# Interface changes in an antibody Fv designed against a DUF4440 protein

The target was a DUF4440 domain-containing protein from Alphaproteobacteria.

Target sequence: MDLIERAQAEVINRHDFFVEWFTGRAGEKDMEVSARAFAPDMLMIEPDGKMIRAGEIVGMITAARGKRPADFEIRVELVAARQIGNDIALVTYDEHQVIDGQKTARRSSAVFSADPEAPEGVVWRQLQETWITT

Starting Fv, numbered sequentially along each chain: VH: QVQLQQWGAGLLKPSETLSLTCAVYGGSKSFHVISWIRQPPGKGLEWIGEINTGGLTEYNPSLKSRVTMSVDTSKNQFSLKVSSVTAADTAVYFCARRNIRMIAFAVWGKGTTVTVSS VL: QSVLTQPPSASGTPGQRVSISCSGSSSNIEFVYVWWYQQLPGTAPKLLIFSNSYRPSGVPDRFSGSKSGTSASLAISGLRSEDEADYYCAAYDLSLKALVFGTGTKVTVL

Backbone model:
Amino acid sequence: MDLIERAQAEVINRHDFFVEWFTGRAGEKDMEVSARAFAPDMLMIEPDGKMIRAGEIVGMITAARGKRPADFEIRVELVAARQIGNDIALVTYDEHQVIDGQKTARRSSAVFSADPEAPEGVVWRQLQETWITT
Amino acid sequence: QVQLQQWGAGLLKPSETLSLTCAVYGGSKSFHVISWIRQPPGKGLEWIGEINTGGLTEYNPSLKSRVTMSVDTSKNQFSLKVSSVTAADTAVYFCARRNIRMIAFAVWGKGTTVTVSS
Amino acid sequence: QSVLTQPPSASGTPGQRVSISCSGSSSNIEFVYVWWYQQLPGTAPKLLIFSNSYRPSGVPDRFSGSKSGTSASLAISGLRSEDEADYYCAAYDLSLKALVFGTGTKVTVL
Repeated sequence: MDLIERAQAEVINRHDFFVEWFTGRAGEKDMEVSARAFAPDMLMIEPDGKMIRAGEIVGMITAARGKRPADFEIRVELVAARQIGNDIALVTYDEHQVIDGQKTARRSSAVFSADPEAPEGVVWRQLQETWITT
Repeated sequence: QVQLQQWGAGLLKPSETLSLTCAVYGGSKSFHVISWIRQPPGKGLEWIGEINTGGLTEYNPSLKSRVTMSVDTSKNQFSLKVSSVTAADTAVYFCARRNIRMIAFAVWGKGTTVTVSS
Repeated sequence: QSVLTQPPSASGTPGQRVSISCSGSSSNIEFVYVWWYQQLPGTAPKLLIFSNSYRPSGVPDRFSGSKSGTSASLAISGLRSEDEADYYCAAYDLSLKALVFGTGTKVTVL
């Protein structure tokens, strides 16, 4: 699989894991594998502009096991992807969530680099999310 | 609006089992994450553990060997049991519900005073 | 040793600014969100600040939270007599695998 295909697979598979984790269906040790997907210097920008560093991303996901109701769903739609140079993939995707009957949607731009030790062979380097208000 | 009411035995002898119940009323939500937090007289807050509507539990490791939580989903009642109590378990016991978005304890019960005699 | 350490007391006169520190570590404050709770005498705690710095609806904007490295801070500006209470920080500890409350700070309004 090429770099773009690995990054697209990582987006999909990581959000599938988040559903299993936040609903409590995944086991506690499954987070150890998932944590390797995030670069140590990753930066996330939430839709309200709040900046979160890699440790906070992993820490908050870890602490939130079982904190979403059973109807929690994430549906990912891939929008665009491109490679920058040899080592960087940029993926744009829409994320639709259902949480306790409430629906939200956000458009996200994510930056990945190759890492053979990561679960899908790429790590998240940066993520920025924007609300879709429809 | 979601509200919590709590009740249970207030006076115990050493070695008995503490049993408290927290009922969730109101609101439109069917999913709850309920924590139990205790406060010994004149001291700070200690998190005991929590349970969600699906029965998934997380216990403070310092208390885990003596603590059991359960839920009766038909009544939205969440129970705490602490076995083999001693005077060190004397405290006000609160239940609290996490807000799903904030993950914070946005709604608290009024507390139940539990005294373990000498 | 307490996991989250706060000063036992803080005081000010009406209208002053009071700050309360919460000292943690890389197993908690550095990598997880911090919450703050207010406890008026004889009552249950009340959520004051969530996710480091956000106020729930109904909490006055004179309460503010911040976080830097392994420490968090709650500031009360324009201190009022009704702010006399105990204040607790809280954070999940990734090493203990437990939610931890700070040691608590009693605020006195002089």

All structures and effects on binding were predicted computationally, and none was measured.

Variant 1. Histidine in place of light Tyr54, with glycine in place of light Tyr92, was predicted to be deleterious relative to the starting design. In CDR-L2, histidine kept the hydrogen bond to target Asp48 but lost the contact with target Lys50. In CDR-L3, glycine left no side chain to rest against target Ala63. Either loss could have been responsible.

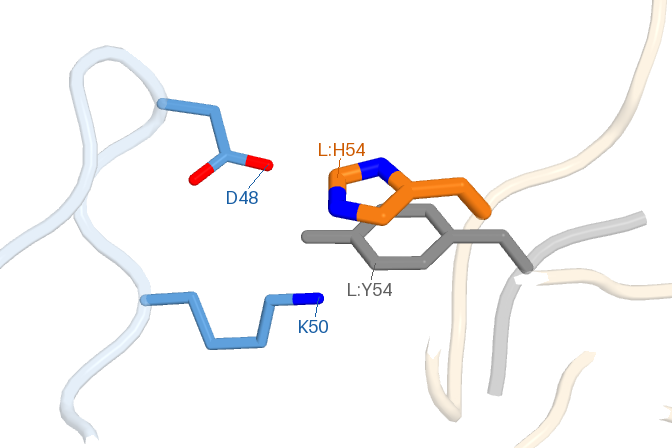
Histidine (orange) in place of light Tyr54 (gray), with target Asp48 and Lys50 (blue). Throughout, dashed lines are the polar contacts of just the one model drawn; the text goes by what most predictions agree on, which may be fewer bonds.

Variant 2. Isoleucine in place of light Leu94 had a deleterious predicted effect. This CDR-L3 leucine lay against Gly59 and Thr62 on a target helix, whereas isoleucine only grazed Gly59. Since the two are equal in size, shape probably mattered.

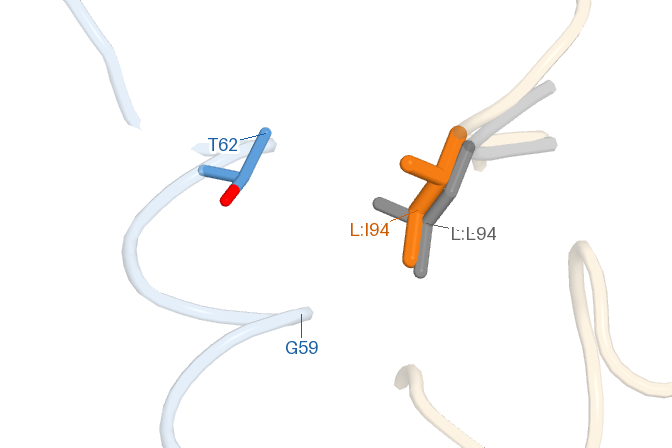
Isoleucine in place of light Leu94, with target Gly59 and Thr62.

Variant 3. Threonine in place of light Phe31 was predicted to be strongly deleterious. The CDR-L1 ring had covered target Gly55, and the variant could not be placed reliably on the target. A short side chain branched at its beta carbon may fit poorly against this helix.

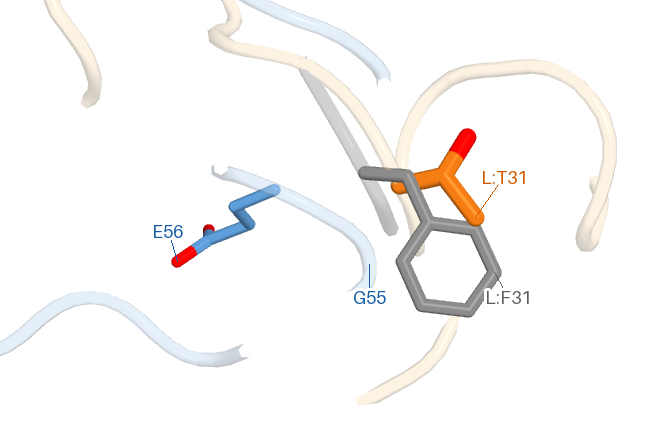
Threonine in place of light Phe31, with target Gly55 and Glu56.

Variant 4. Histidine in place of light Asn52 and glutamate in place of light Tyr54 were together predicted to be beneficial, and both entered the working design. Glutamate gave up the hydrogen bond to target Asp48 and formed a salt bridge with target Lys50, which may have outweighed the repulsion from Asp48. Histidine exchanged faint contacts with target Lys50 and Glu56 for a faint one with Met60. Elsewhere, light Lys97 gained a salt bridge to target Glu28.

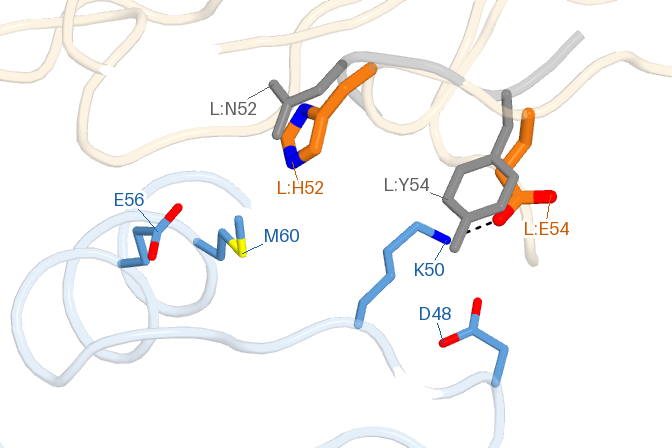
Glutamate in place of light Tyr54 and histidine in place of light Asn52, with target Asp48, Lys50, Glu56 and Met60.

Variant 5. For arginine in place of heavy Ser30 with glutamate in place of light Leu94, the prediction was strongly deleterious. No dependable complex emerged. The CDR-H1 serine had only brushed target Asp100, while the leucine had covered target Gly59 and Thr62. A charge at that nonpolar contact was a plausible cause, though the arginine could not be excluded.

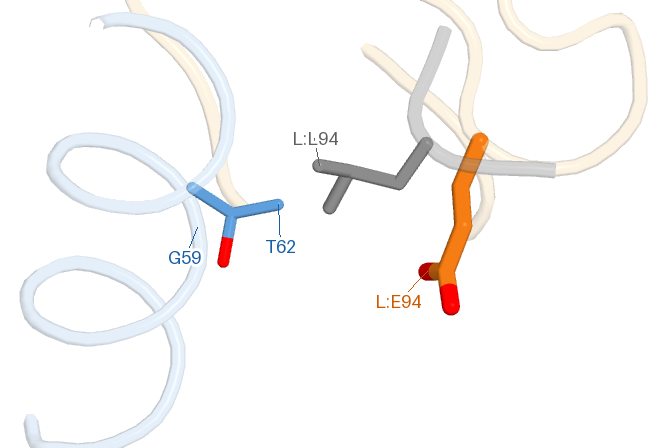
Glutamate in place of light Leu94, overlaid on the earlier design's pose, with target Gly59 and Thr62.

Variant 6. Glutamate in place of light Phe31 was predicted to be neutral and was not retained. It stayed against target Gly55, hydrogen-bonded to the backbone of target Glu56 and formed a salt bridge with target Arg53, which also bonded to the backbone of light Glu30. Losing the ring, and the salt bridge from light Lys97 to target Glu28, may have offset these gains.

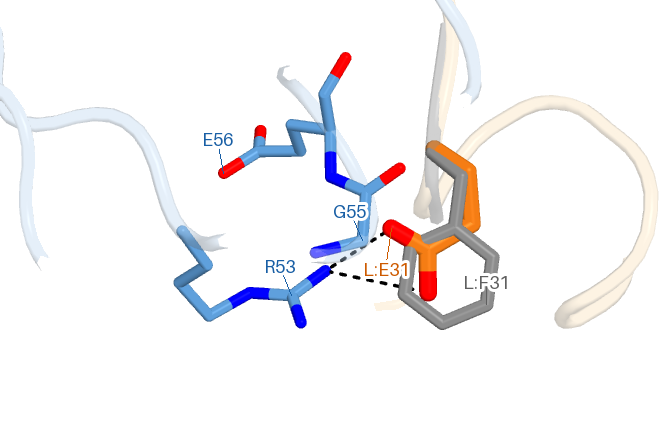
Glutamate in place of light Phe31, with target Arg53, Gly55 and Glu56.

Variant 7. Asparagine in place of heavy Lys29, combined with valine in place of heavy Leu56, was predicted to be deleterious. In CDR-H1, the lysine's close contact and salt bridge with target Asp100 gave way to a hydrogen bond. Heavy position 56 stayed peripheral, skimming target Thr23 and Arg65 instead of Gly24, Arg65 and Gly66. The two effects could not be separated.

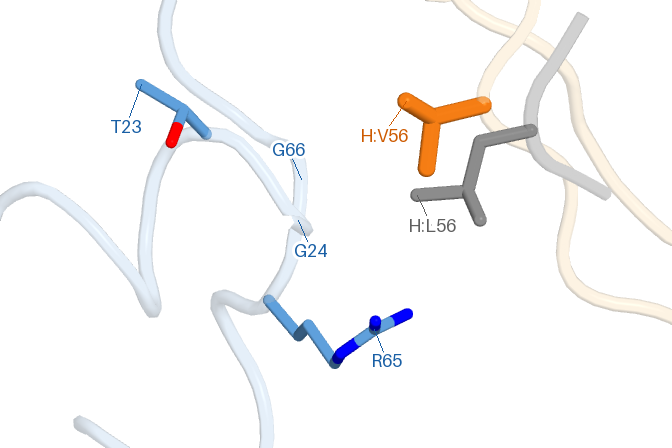
Valine in place of heavy Leu56, with target Thr23, Gly24, Arg65 and Gly66.

Variant 8. Tryptophan in place of light Tyr92 and histidine in place of light Leu94 had a strongly deleterious predicted effect. The original residues had lain along target Gly59, Thr62 and Ala63, and the variant's placement was uncertain. This helical surface may not accommodate the larger ring, the more polar one, or both.

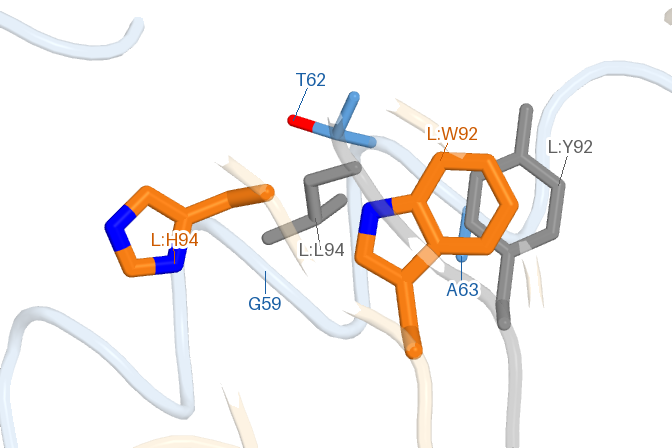
Histidine in place of light Leu94 and tryptophan in place of light Tyr92, with target Gly59, Thr62 and Ala63.

Variant 9. Isoleucine in place of heavy Lys29 was predicted to be strongly deleterious. Lysine had paired with Asp100 in a target loop, and no trustworthy binding mode remained. Isoleucine's side chain offers a carboxylate neither charge nor a hydrogen bond, which may explain the result.

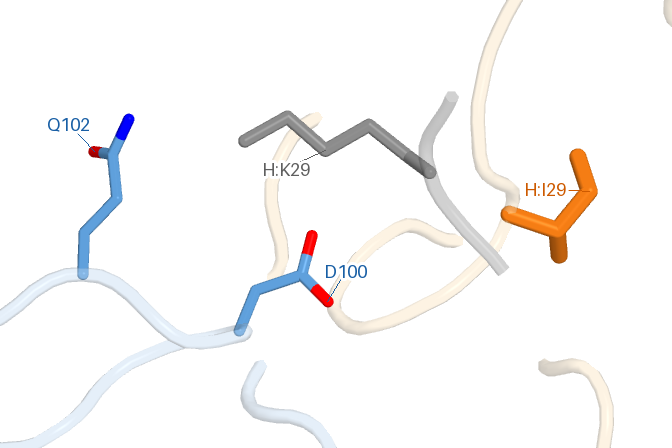
Isoleucine in place of heavy Lys29, overlaid on the earlier design's pose, with target Asp100 and Gln102.

Variant 10. With serine in place of heavy Lys29 and aspartate in place of light Ser53, the predicted effect was beneficial, and both joined the working design. Serine replaced the salt bridge to target Asp100 with a hydrogen bond. Light position 53, previously without a stable contact, formed a salt bridge with target Lys50. Heavy Arg101 also gained hydrogen bonds to target Gln102 and the Ile99 backbone. Added negative charge near Lys50 plausibly helped, but neither change was tested alone.

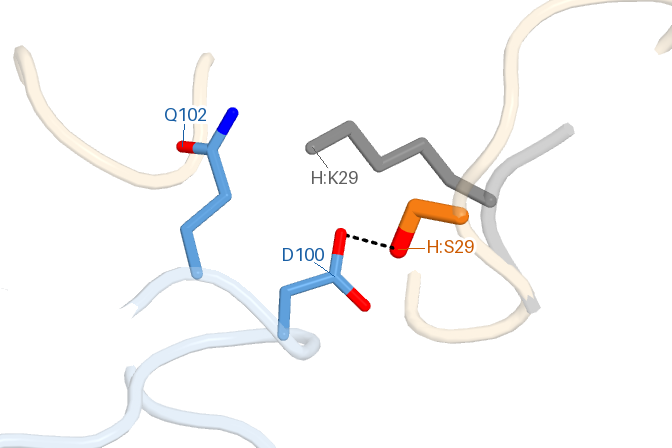
Serine in place of heavy Lys29, with target Asp100 and Gln102.

Variant 11. Asparagine in place of light His52, a reversion, was predicted to be neutral, and histidine stayed. A marginal contact with target Met60 disappeared, as did some contacts of heavy Arg101 with target Ile99 and Gln102. This suggested that light Glu54 had supplied most of the benefit in variant 4.

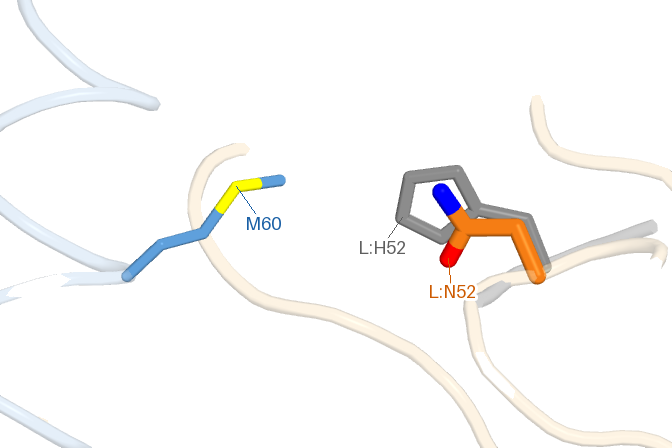
Asparagine in place of light His52, with target Met60.

Variant 12. Asparagine in place of light Ser51 made no appreciable predicted difference and was not kept. Both CDR-L2 residues only just reached target Lys50. A new backbone hydrogen bond between light Phe31 and target Met60 brought no evident advantage.

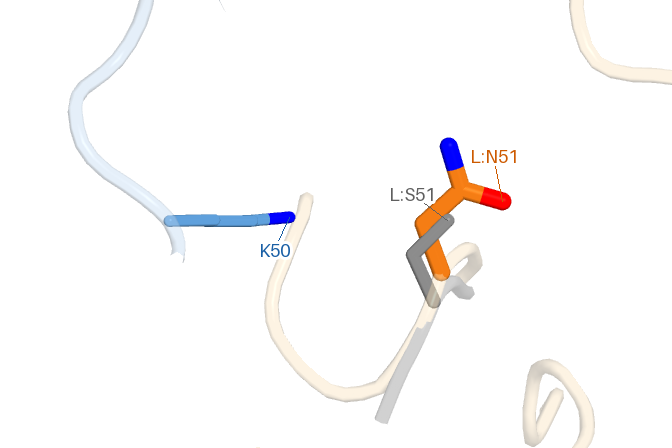
Asparagine in place of light Ser51, with target Lys50.

Variant 13. Tyrosine in place of heavy Arg98 was predicted to be beneficial and was carried into the working design. The CDR-H3 arginine had pressed against target Lys67, bringing positive charges together. Tyrosine preserved the contact and probably helped by removing that repulsion. Heavy Ile100 shifted from target Arg68 and Asp100 toward Ile99, heavy Arg101 lost its hydrogen bond to the Ile99 backbone, and light Lys97 settled against target Glu28.

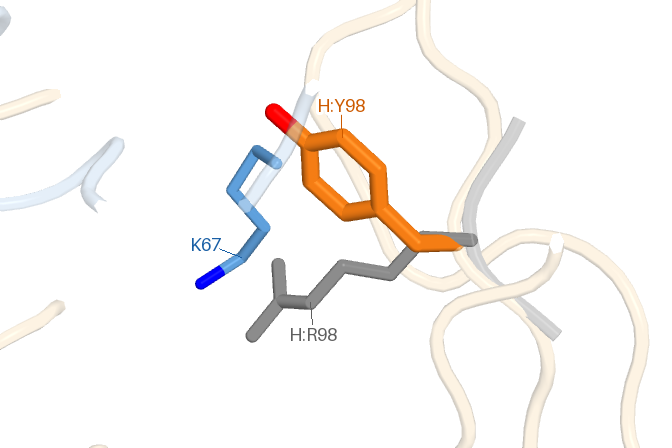
Tyrosine in place of heavy Arg98, with target Lys67.

Variant 14. Asparagine in place of light Phe31, with valine in place of light Tyr92, was predicted to be neutral, leaving the working design unchanged. Asparagine remained against target Gly55 and hydrogen-bonded to the Glu56 backbone, while valine still reached target Ala63. Light Glu54 lost some contact with target Lys50. Neither aromatic ring appeared essential.

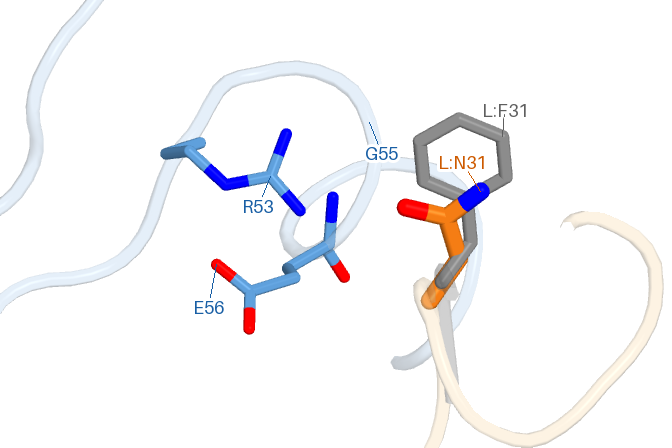
Asparagine in place of light Phe31, with target Arg53, Gly55 and Glu56.

Variant 15. Phenylalanine in place of heavy Arg101 gave a neutral prediction and was not adopted. The CDR-H3 arginine had only grazed target Gln102, whereas the ring lay against both Ile99 and Gln102. The contacts did not explain why this brought no gain.

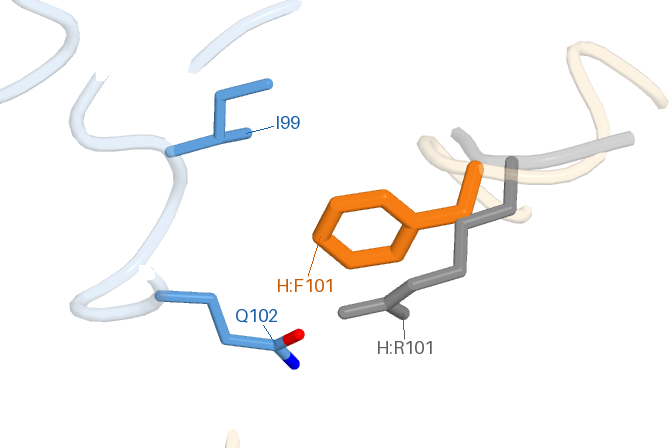
Phenylalanine in place of heavy Arg101, with target Ile99 and Gln102.

Variant 16. Tyrosine in place of heavy Arg101 and leucine in place of light Phe31 were jointly predicted to be neutral, and neither was kept. Tyrosine made only glancing contact with target Ile99 and Gln102. Leucine lost the contact with target Glu56 but still covered Gly55, which apparently sufficed.

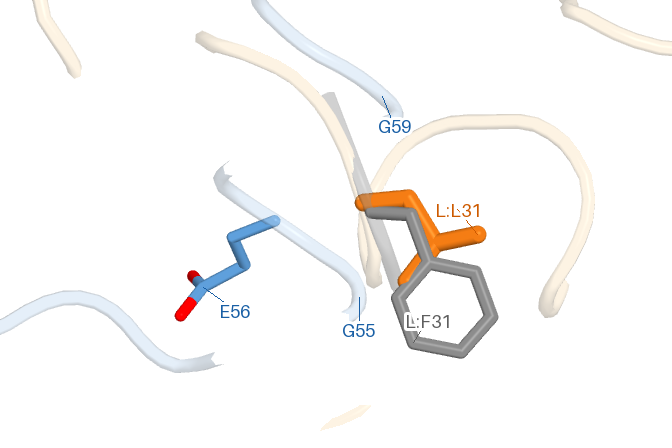
Leucine in place of light Phe31, with target Gly55, Glu56 and Gly59.

Variant 17. Arginine in place of light Phe31, with tyrosine in place of light Lys97, was predicted to be deleterious. Arginine skimmed the target helix between Gly55 and Met60 without settling on it. Tyrosine gave up the CDR-L3 salt bridge to target Glu28 and scarcely reached Thr62. Heavy Glu58 now lay near the like charge of target Glu28, while heavy Ile100 and light Glu54 lost close contacts with target Ile99 and Lys50, respectively. Either change could have contributed.

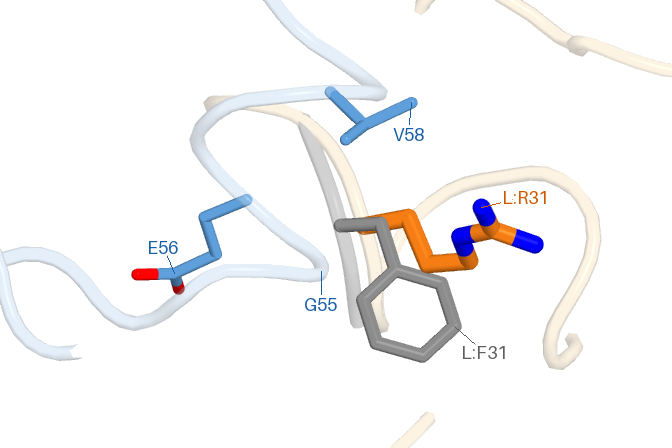
Arginine in place of light Phe31, with target Gly55, Glu56 and Val58.

The best design was variant 13, which had a confidently modelled interface and was predicted to bind far better than the start. It carried heavy Ser29 and Tyr98, and light His52, Asp53 and Glu54.

Final Fv: VH: QVQLQQWGAGLLKPSETLSLTCAVYGGSSSFHVISWIRQPPGKGLEWIGEINTGGLTEYNPSLKSRVTMSVDTSKNQFSLKVSSVTAADTAVYFCARYNIRMIAFAVWGKGTTVTVSS VL: QSVLTQPPSASGTPGQRVSISCSGSSSNIEFVYVWWYQQLPGTAPKLLIFSHDERPSGVPDRFSGSKSGTSASLAISGLRSEDEADYYCAAYDLSLKALVFGTGTKVTVL

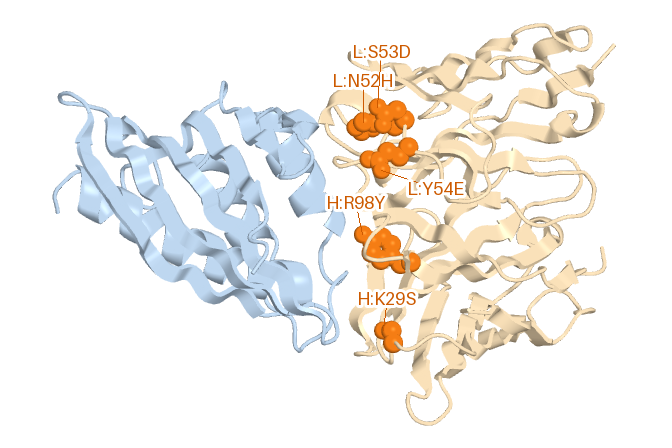
The final complex, with the target pale blue, the binder pale orange and the side chains that differ from the start as orange spheres.

The predictions favored a binder that complemented two target lysines. Lys50, on a strand, suited acidic residues at light positions 53 and 54, despite nearby target Asp48. Lys67, in a loop, was met by a salt bridge from heavy Glu50 and the uncharged surfaces of heavy Phe31, Val33 and Tyr98, and tyrosine was preferred to arginine beside it. Near target Asp100, heavy position 29 appeared to need a hydrogen-bond donor such as lysine or serine rather than isoleucine, although asparagine fared worse in a paired change. Light Lys67 and Lys97 formed salt bridges with target Glu56 and Glu28, respectively, but neither was tested alone.

Along the target helix from Gly55 to Ala63, the predictions favored a close fit: leucine at light position 94, and a side chain that reached Ala63, such as tyrosine or valine, at light position 92. Light position 31 accepted varied chemistry as long as it covered Gly55. The predictions argued against beta-branched residues at light positions 31 and 94. Less certainly, because they came only in paired changes, arginine at light 31, glycine or tryptophan at light 92, glutamate or histidine at light 94, and tyrosine at light 97 were also disfavored.